# A nanobody against an Actinomyces YbjN domain protein

## The starting design

We began with a nanobody modelled against a YbjN domain-containing protein from Actinomyces. Every structure and outcome here is a computed prediction, unverified by experiment.

Target: MSTQPAVTLERVESWLTGEDLVFEHDDEGDIMVGFENCYFAFYMQAEGELLLARAYWRGRFPAEQMPELHDLADAHHQKAYGPRLSVLASQGDEGQETAILGTQMVEYVAQGRSDEQLAAFMDLVMRMNMRLFADIEERYPALVTWGDD

Starting nanobody: QVQLQESGGGLVQAGGSLRLSCATSTHLLRLYNMAWFRQAPGKEREFVAVLSNSGIRSDYANSVKNRFTISRDNAKNTVYLQMNSLKPEDTAVYYCAATTPFSGLRGPGGYNNWGQGTQVTVSS

A model of the two together, with the target as the first chain:
Amino acid sequence: MSTQPAVTLERVESWLTGEDLVFEHDDEGDIMVGFENCYFAFYMQAEGELLLARAYWRGRFPAEQMPELHDLADAHHQKAYGPRLSVLASQGDEGQETAILGTQMVEYVAQGRSDEQLAAFMDLVMRMNMRLFADIEERYPALVTWGDD
Amino acid sequence: QVQLQESGGGLVQAGGSLRLSCATSTHLLRLYNMAWFRQAPGKEREFVAVLSNSGIRSDYANSVKNRFTISRDNAKNTVYLQMNSLKPEDTAVYYCAATTPFSGLRGPGGYNNWGQGTQVTVSS
Repeated sequence: MSTQPAVTLERVESWLTGEDLVFEHDDEGDIMVGFENCYFAFYMQAEGELLLARAYWRGRFPAEQMPELHDLADAHHQKAYGPRLSVLASQGDEGQETAILGTQMVEYVAQGRSDEQLAAFMDLVMRMNMRLFADIEERYPALVTWGDD
Repeated sequence: QVQLQESGGGLVQAGGSLRLSCATSTHLLRLYNMAWFRQAPGKEREFVAVLSNSGIRSDYANSVKNRFTISRDNAKNTVYLQMNSLKPEDTAVYYCAATTPFSGLRGPGGYNNWGQGTQVTVSS
């Protein structure tokens, strides 16, 4: 039985290019993909055995809302298969204490993946995260401030 | 590569309405800014409307504000342009276009994917 080709960030880039998506690399060589409302990071962990997709919603919450956001994340985890939703401490543009929402999806890829299998993971990542962020935007329309720019 | 196909053009009298559709090949429509442009004979392609990938922001050329509405149906992978109160100067080939967020959205140079266009003719 032949093994599937190894999963690499270059193959992730090929999928992004095939979808006509623009991406950048950070200083570590990880892939960054920006959208109006969120951004994604893709990287390998565990010496190439794990492909990670993280996404960050652009909106910022006052830090006082962190308990409400933890309740939101808990409710999401009780009813949805993914992504993993985390509440993260951050700072706003003026240095003020804020919270943001981040997500993670992980694929174990030590045995490799066909192009079709890798594309299925990428599709799921994009679909689940964009749906989640749309739901968040409906719930918190006052935090959707980028429509004025 | 995302493929775009416009439909719904035709001949209509001034004051009438048309709804253009842009069928897309992607199941990931929420990833793309979607726009309509138009081109009359002998003129450059001009911006009509754009809907951001999140669906929250829309923008319109001044000449079509309050008459045209861009929308999408993510379940059908389709973008629409509702055109009301049509005028003879709206006569053009209408193009659907797609791109990602970091480009200037009002200029045609920011768009990577284009449909073939659909003719709209408004008679007086």

Numbering runs sequentially along each chain, without an antibody scheme. The binder's CDR1 lay on a hydrophobic patch including target Leu21, Phe35, Met126 and Met130. CDR2 met target Glu36 and Asn37, while the N-terminus and CDR3 reached target Asp20. Each variant was built on the baseline, the best design so far, and every substitution was in the binder.

## CDR1 and the hydrophobic patch

Arg30Phe replaced an arginine that rested on target Met130, near the like-charged Arg131. Predicted association was favored over the start, and this became the baseline. The ring packed against target Met126, Arg127 and Met130, and the pose shifted, rearranging several contacts. Trading charge repulsion for nonpolar packing probably helped.

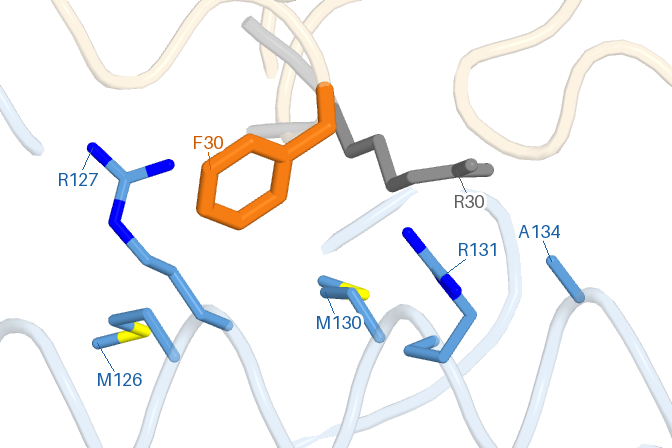
Arg30Phe beside target Met126, Arg127, Met130 and Arg131, with the old side chain gray, the new one orange and target residues blue. Each close-up shows one of several predicted models, with close polar atoms joined by dashes; only those that persist from model to model count as bonds in the text.

Next came Leu28Phe + Leu31Tyr + Tyr32Phe + Asn53Lys. Leu28 had touched target Trp15 and Glu19, Leu31 filled the hydrophobic patch, Tyr32 grazed target residues 19 to 21, and Asn53 hydrogen-bonded to target Asn37. Predicted binding was greatly weakened. No reliable pose emerged; the larger side chains may have crowded the interface.

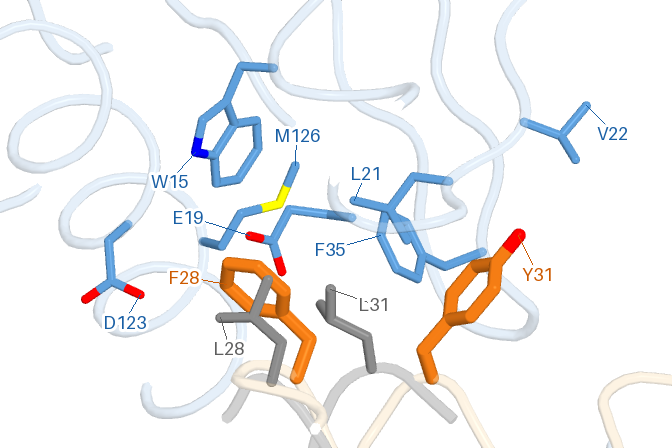
Leu31Tyr and Leu28Phe near target Trp15, Glu19, Leu21 and Phe35.

Phe30Tyr + Leu31Gln changed two residues that both lay against target Met126 and Met130. The computed call was far worse. The model could not place this binder confidently, perhaps because polar groups suit that greasy surface poorly.

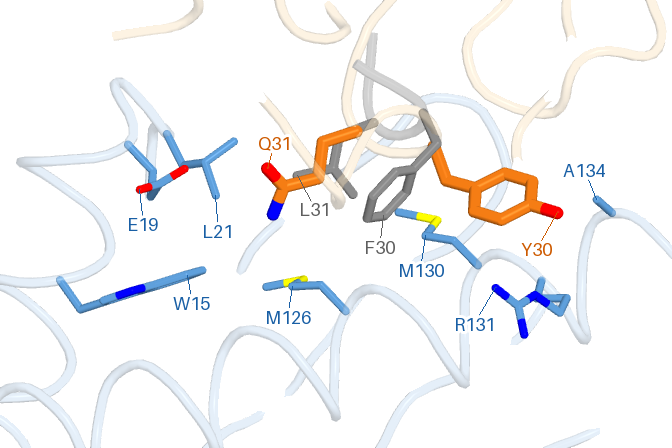
Leu31Gln and Phe30Tyr near target Leu21, Met126 and Met130.

## CDR2 and its neighboring loops

In Asn53Gln + Ile56Thr + Gly104Ser + Leu105Phe, Asn53 had bonded to target Asn37 and Ile56 had leaned on target Glu137 and Glu138. Gly104 had no steady partner, and Leu105 brushed target Glu36. Modelled association was disfavored relative to the baseline. Gln53 kept the Asn37 bond, but the other three made no lasting contact, and binder Asn33 lost target Glu36. Those losses may have contributed.

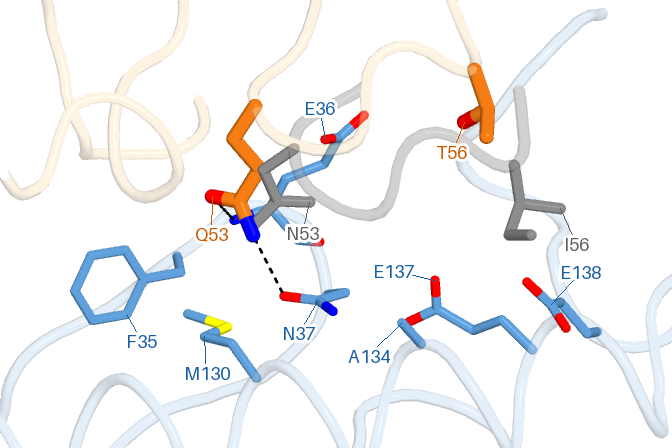
Asn53Gln and Ile56Thr near target Glu36, Asn37, Glu137 and Glu138.

Asn53Tyr + Ser54Val replaced hydrogen-bond partners of target Asn37 and Glu137, respectively. Predicted binding fell sharply. No dependable pose was found, plausibly because small polar side chains fit here better.

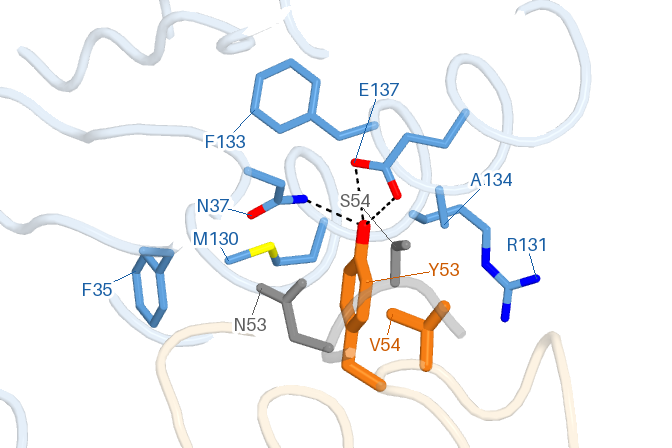
Asn53Tyr and Ser54Val near target Asn37, Ala134 and Glu137.

Ile56Trp, alone, enlarged the residue resting on target Glu137 and Glu138. The prediction was much worse. Tryptophan kept both contacts and hydrogen-bonded to the backbone of target Ala134, while binder Gln1 lost its bond to target Asp20. These contacts hardly explain the drop, though bulk may have strained the fit.

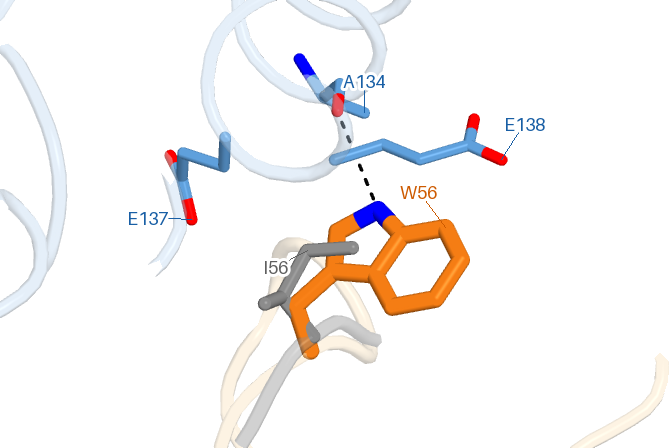
Ile56Trp beside target Ala134, Glu137 and Glu138.

## CDR3 and the surrounding contacts

Phe30Trp + Gly104His altered the ring on target Met126, Arg127 and Met130, plus a glycine without steady contacts. Predicted association was strongly disfavored. Trp30 kept the same partners and His104 found none, so the contacts left the result unexplained.

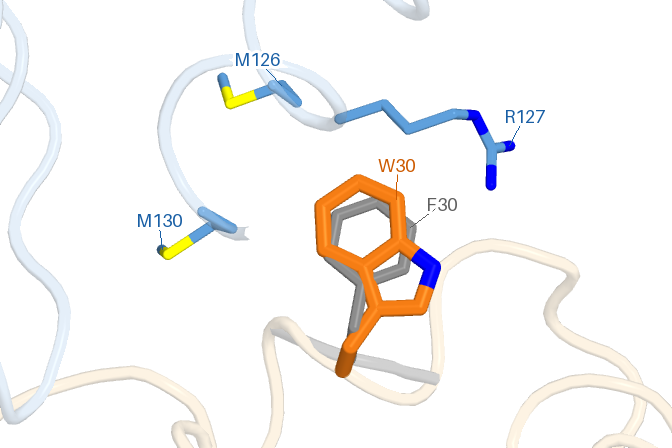
Phe30Trp against target Met126, Arg127 and Met130.

In Pro101Gly + Phe102Tyr, the proline had touched target Val22, and the phenylalanine target Glu36, Trp146 and Gly147. Predicted binding improved, and both substitutions were carried forward. Gly101 made no steady contact, while Tyr102 lay on target Phe35 and Glu36. A more flexible loop may have let the ring resettle, though neither change was tested alone.

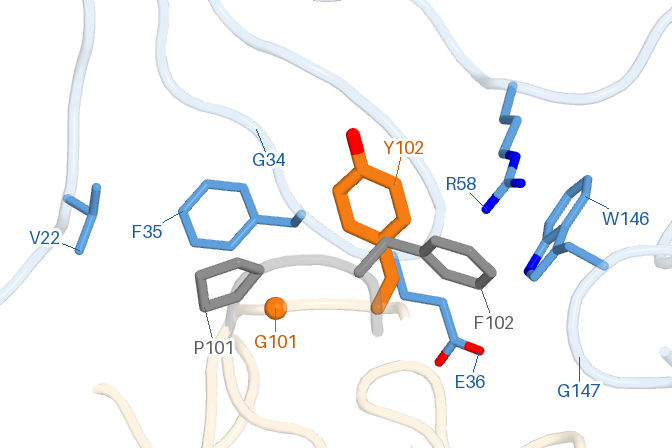
Phe102Tyr and Pro101Gly near target Val22, Phe35, Glu36 and Trp146.

Asn33Arg + Ile56Thr + Tyr102Arg + Pro108Asp followed. Asn33 had hydrogen-bonded to target Glu36, Ile56 had touched target Glu137 and Glu138, Tyr102 had covered target Phe35 and Glu36, and Pro108 had no steady partner. The computed call was better, and all four entered the baseline.

Arg33 formed a salt bridge with target Glu36. Thr56, which had lacked contacts in the earlier combination, now hydrogen-bonded to target Glu137. Arg102 bonded to the backbone of target Phe35 and Cys38, despite the like-charged target Arg58 nearby, and Asp108 made no lasting contact. Better pairing with the glutamates plausibly helped, but the credit cannot be divided.

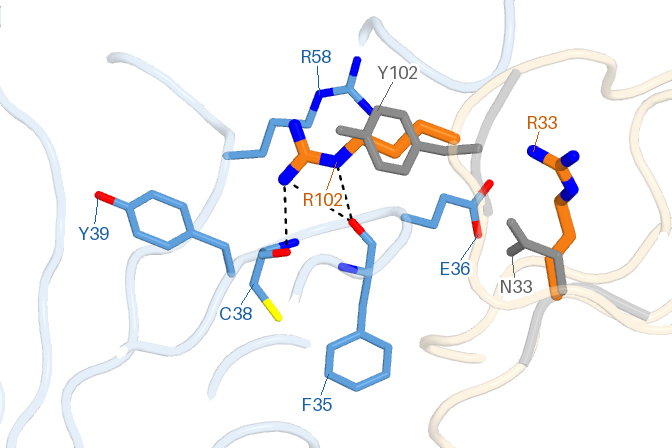
Tyr102Arg and Asn33Arg near target Phe35, Glu36, Cys38 and Arg58.

## Around target Glu36

Arg33Tyr + Ser52Pro replaced the salt-bridging arginine and a serine that skimmed target Glu36. Modelled association was heavily disfavored. Tyr33 still touched that glutamate but offered no charge, Pro52 had no steady partner, and binder Asn53 lost its bonds to target Glu36 and Asn37. The polar network had probably been disrupted.

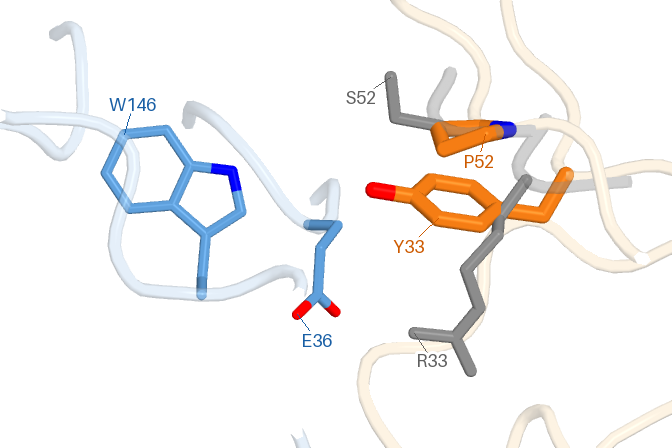
Arg33Tyr and Ser52Pro near target Glu36 and Trp146.

Leu105Met changed a residue resting on target Gly147. Predicted binding was essentially unchanged, so leucine stayed. Methionine made the same contact, suggesting either nonpolar chain could serve.

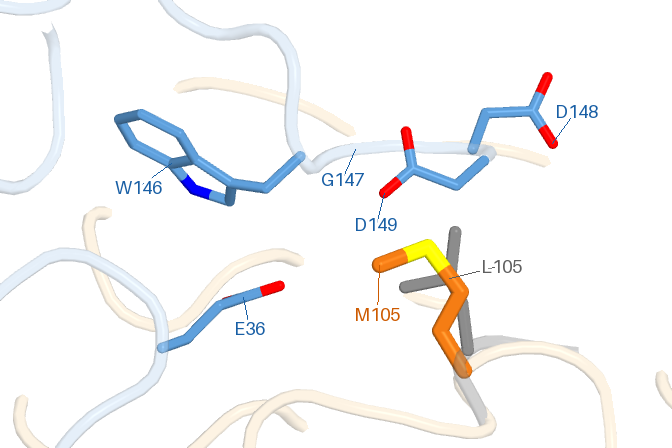
Leu105Met near target Trp146, Gly147 and Asp148.

Arg102Thr replaced the residue bonded to the backbone of target Phe35 and Cys38, beside target Arg58. The model saw little difference, and arginine was retained. Threonine touched target Glu36 instead. Losing the hydrogen bonds may have been offset by relieving charge repulsion.

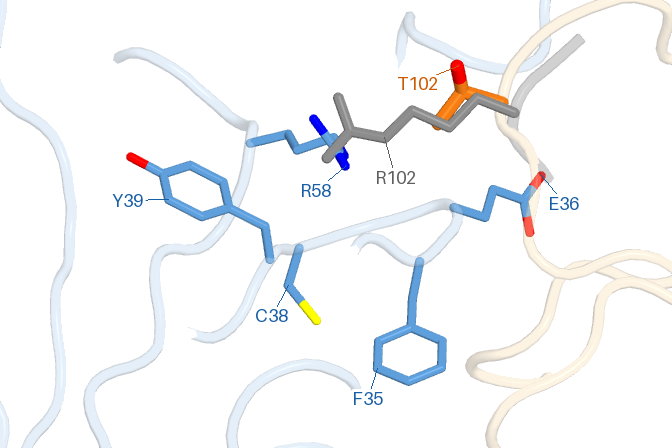
Arg102Thr near target Phe35, Glu36, Cys38 and Arg58.

## Across CDR1 and CDR2

In His27Tyr + Arg33Asp + Ser54Tyr + Arg57Tyr, the backbone of His27 had bonded to target Arg127, and Ser54 to target Glu137. Arg33 and Arg57 had formed salt bridges with target Glu36 and Asp148, respectively. Predicted association was far less favorable. No trustworthy pose remained; removing both bridging charges and putting an acid near Glu36 probably contributed.

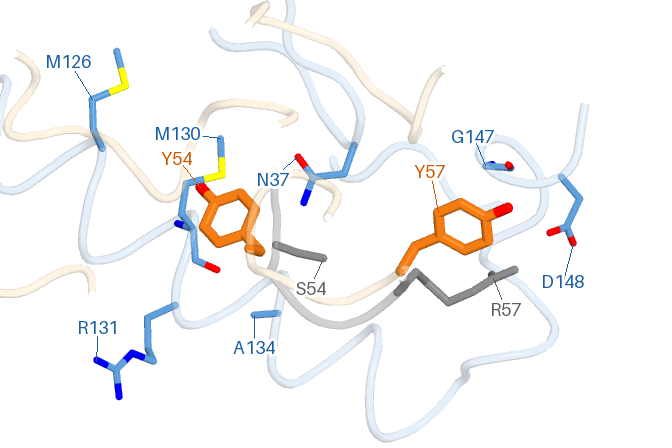
Arg57Tyr and Ser54Tyr, laid onto the earlier design's pose, near target Asn37, Ala134, Gly147 and Asp148.

Leu28Asp + Leu31Ile changed the leucine on target Trp15 and Glu19 and the one on target Leu21, Phe35, Met126 and Met130. Computed binding was greatly weakened. Asp28 only grazed target Arg127, Ile31 kept just Phe35 and Met130, and binder Phe30 lost target Met126. Poorer coverage of the hydrophobic patch was the likely cause.

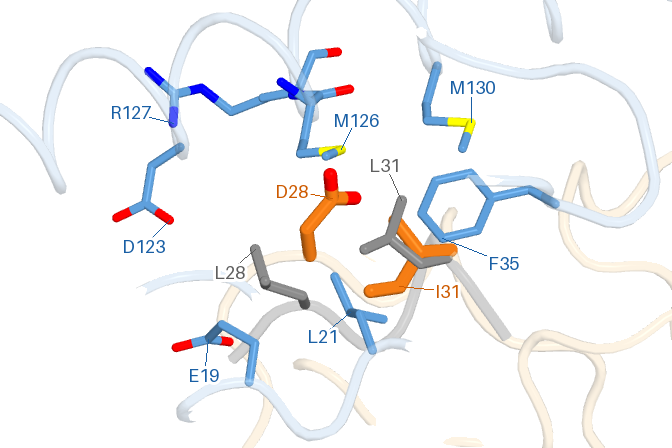
Leu31Ile and Leu28Asp near target Glu19, Leu21, Phe35, Arg127 and Met130.

In Leu28Phe + Ser52Gly + Asn53Arg + Arg57Pro, Leu28 had packed against target Trp15 and Glu19, and Ser52 had brushed target Glu36. Asn53 had bonded to target Glu36 and Asn37, and Arg57 to target Val144 and Asp148. The prediction was far worse. Without a credible pose the cause was uncertain, though proline could not have kept the salt bridge.

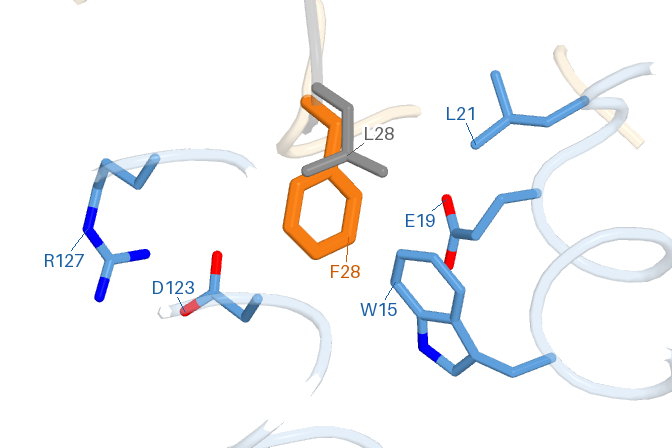
Leu28Phe near target Trp15, Glu19 and Leu21.

Tyr32Pro + Arg33Leu replaced a ring on target Leu21 and the arginine paired with target Glu36. Predicted association was strongly disfavored. The binder found no convincing placement, perhaps because proline distorted CDR1 while leucine removed the charge.

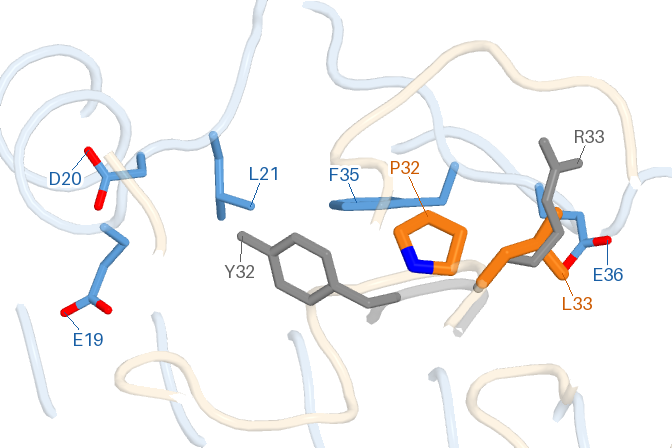
Tyr32Pro and Arg33Leu, laid onto the earlier design's pose, near target Leu21, Phe35 and Glu36.

## What this target wants

The best design carried Arg30Phe + Asn33Arg + Ile56Thr + Pro101Gly + Phe102Arg + Pro108Asp. It was predicted to bind far better than the start, with a confidently modelled interface.

Best design: QVQLQESGGGLVQAGGSLRLSCATSTHLLFLYRMAWFRQAPGKEREFVAVLSNSGTRSDYANSVKNRFTISRDNAKNTVYLQMNSLKPEDTAVYYCAATTGRSGLRGDGGYNNWGQGTQVTVSS

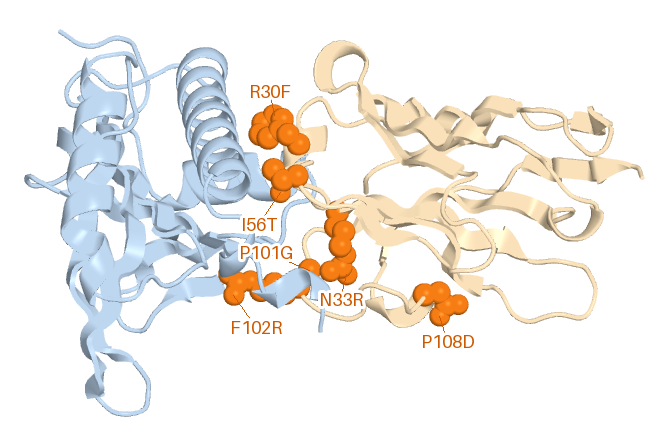
The whole final complex, with the target pale blue, the binder pale orange and side chains that differ from the start as orange spheres.

The predictions favored a nonpolar CDR1 core, with binder Leu28, Phe30 and Leu31 covering target Trp15, Leu21, Phe35, Met126 and Met130. Beside it, they favored positive charges at binder positions 33 and 57, facing target Glu36 and Asp148, and small polar residues at 53, 54 and 56, facing target Asn37 and Glu137. Binder positions 102 and 105 were more tolerant.

The predictions argued against arginine at binder position 30 and tryptophan at 56. With less certainty, because the substitutions came in groups, they also disfavored polar or larger residues in the CDR1 core, bulk at 53 and 54, prolines at 32, 52 and 57, and losing either salt bridge.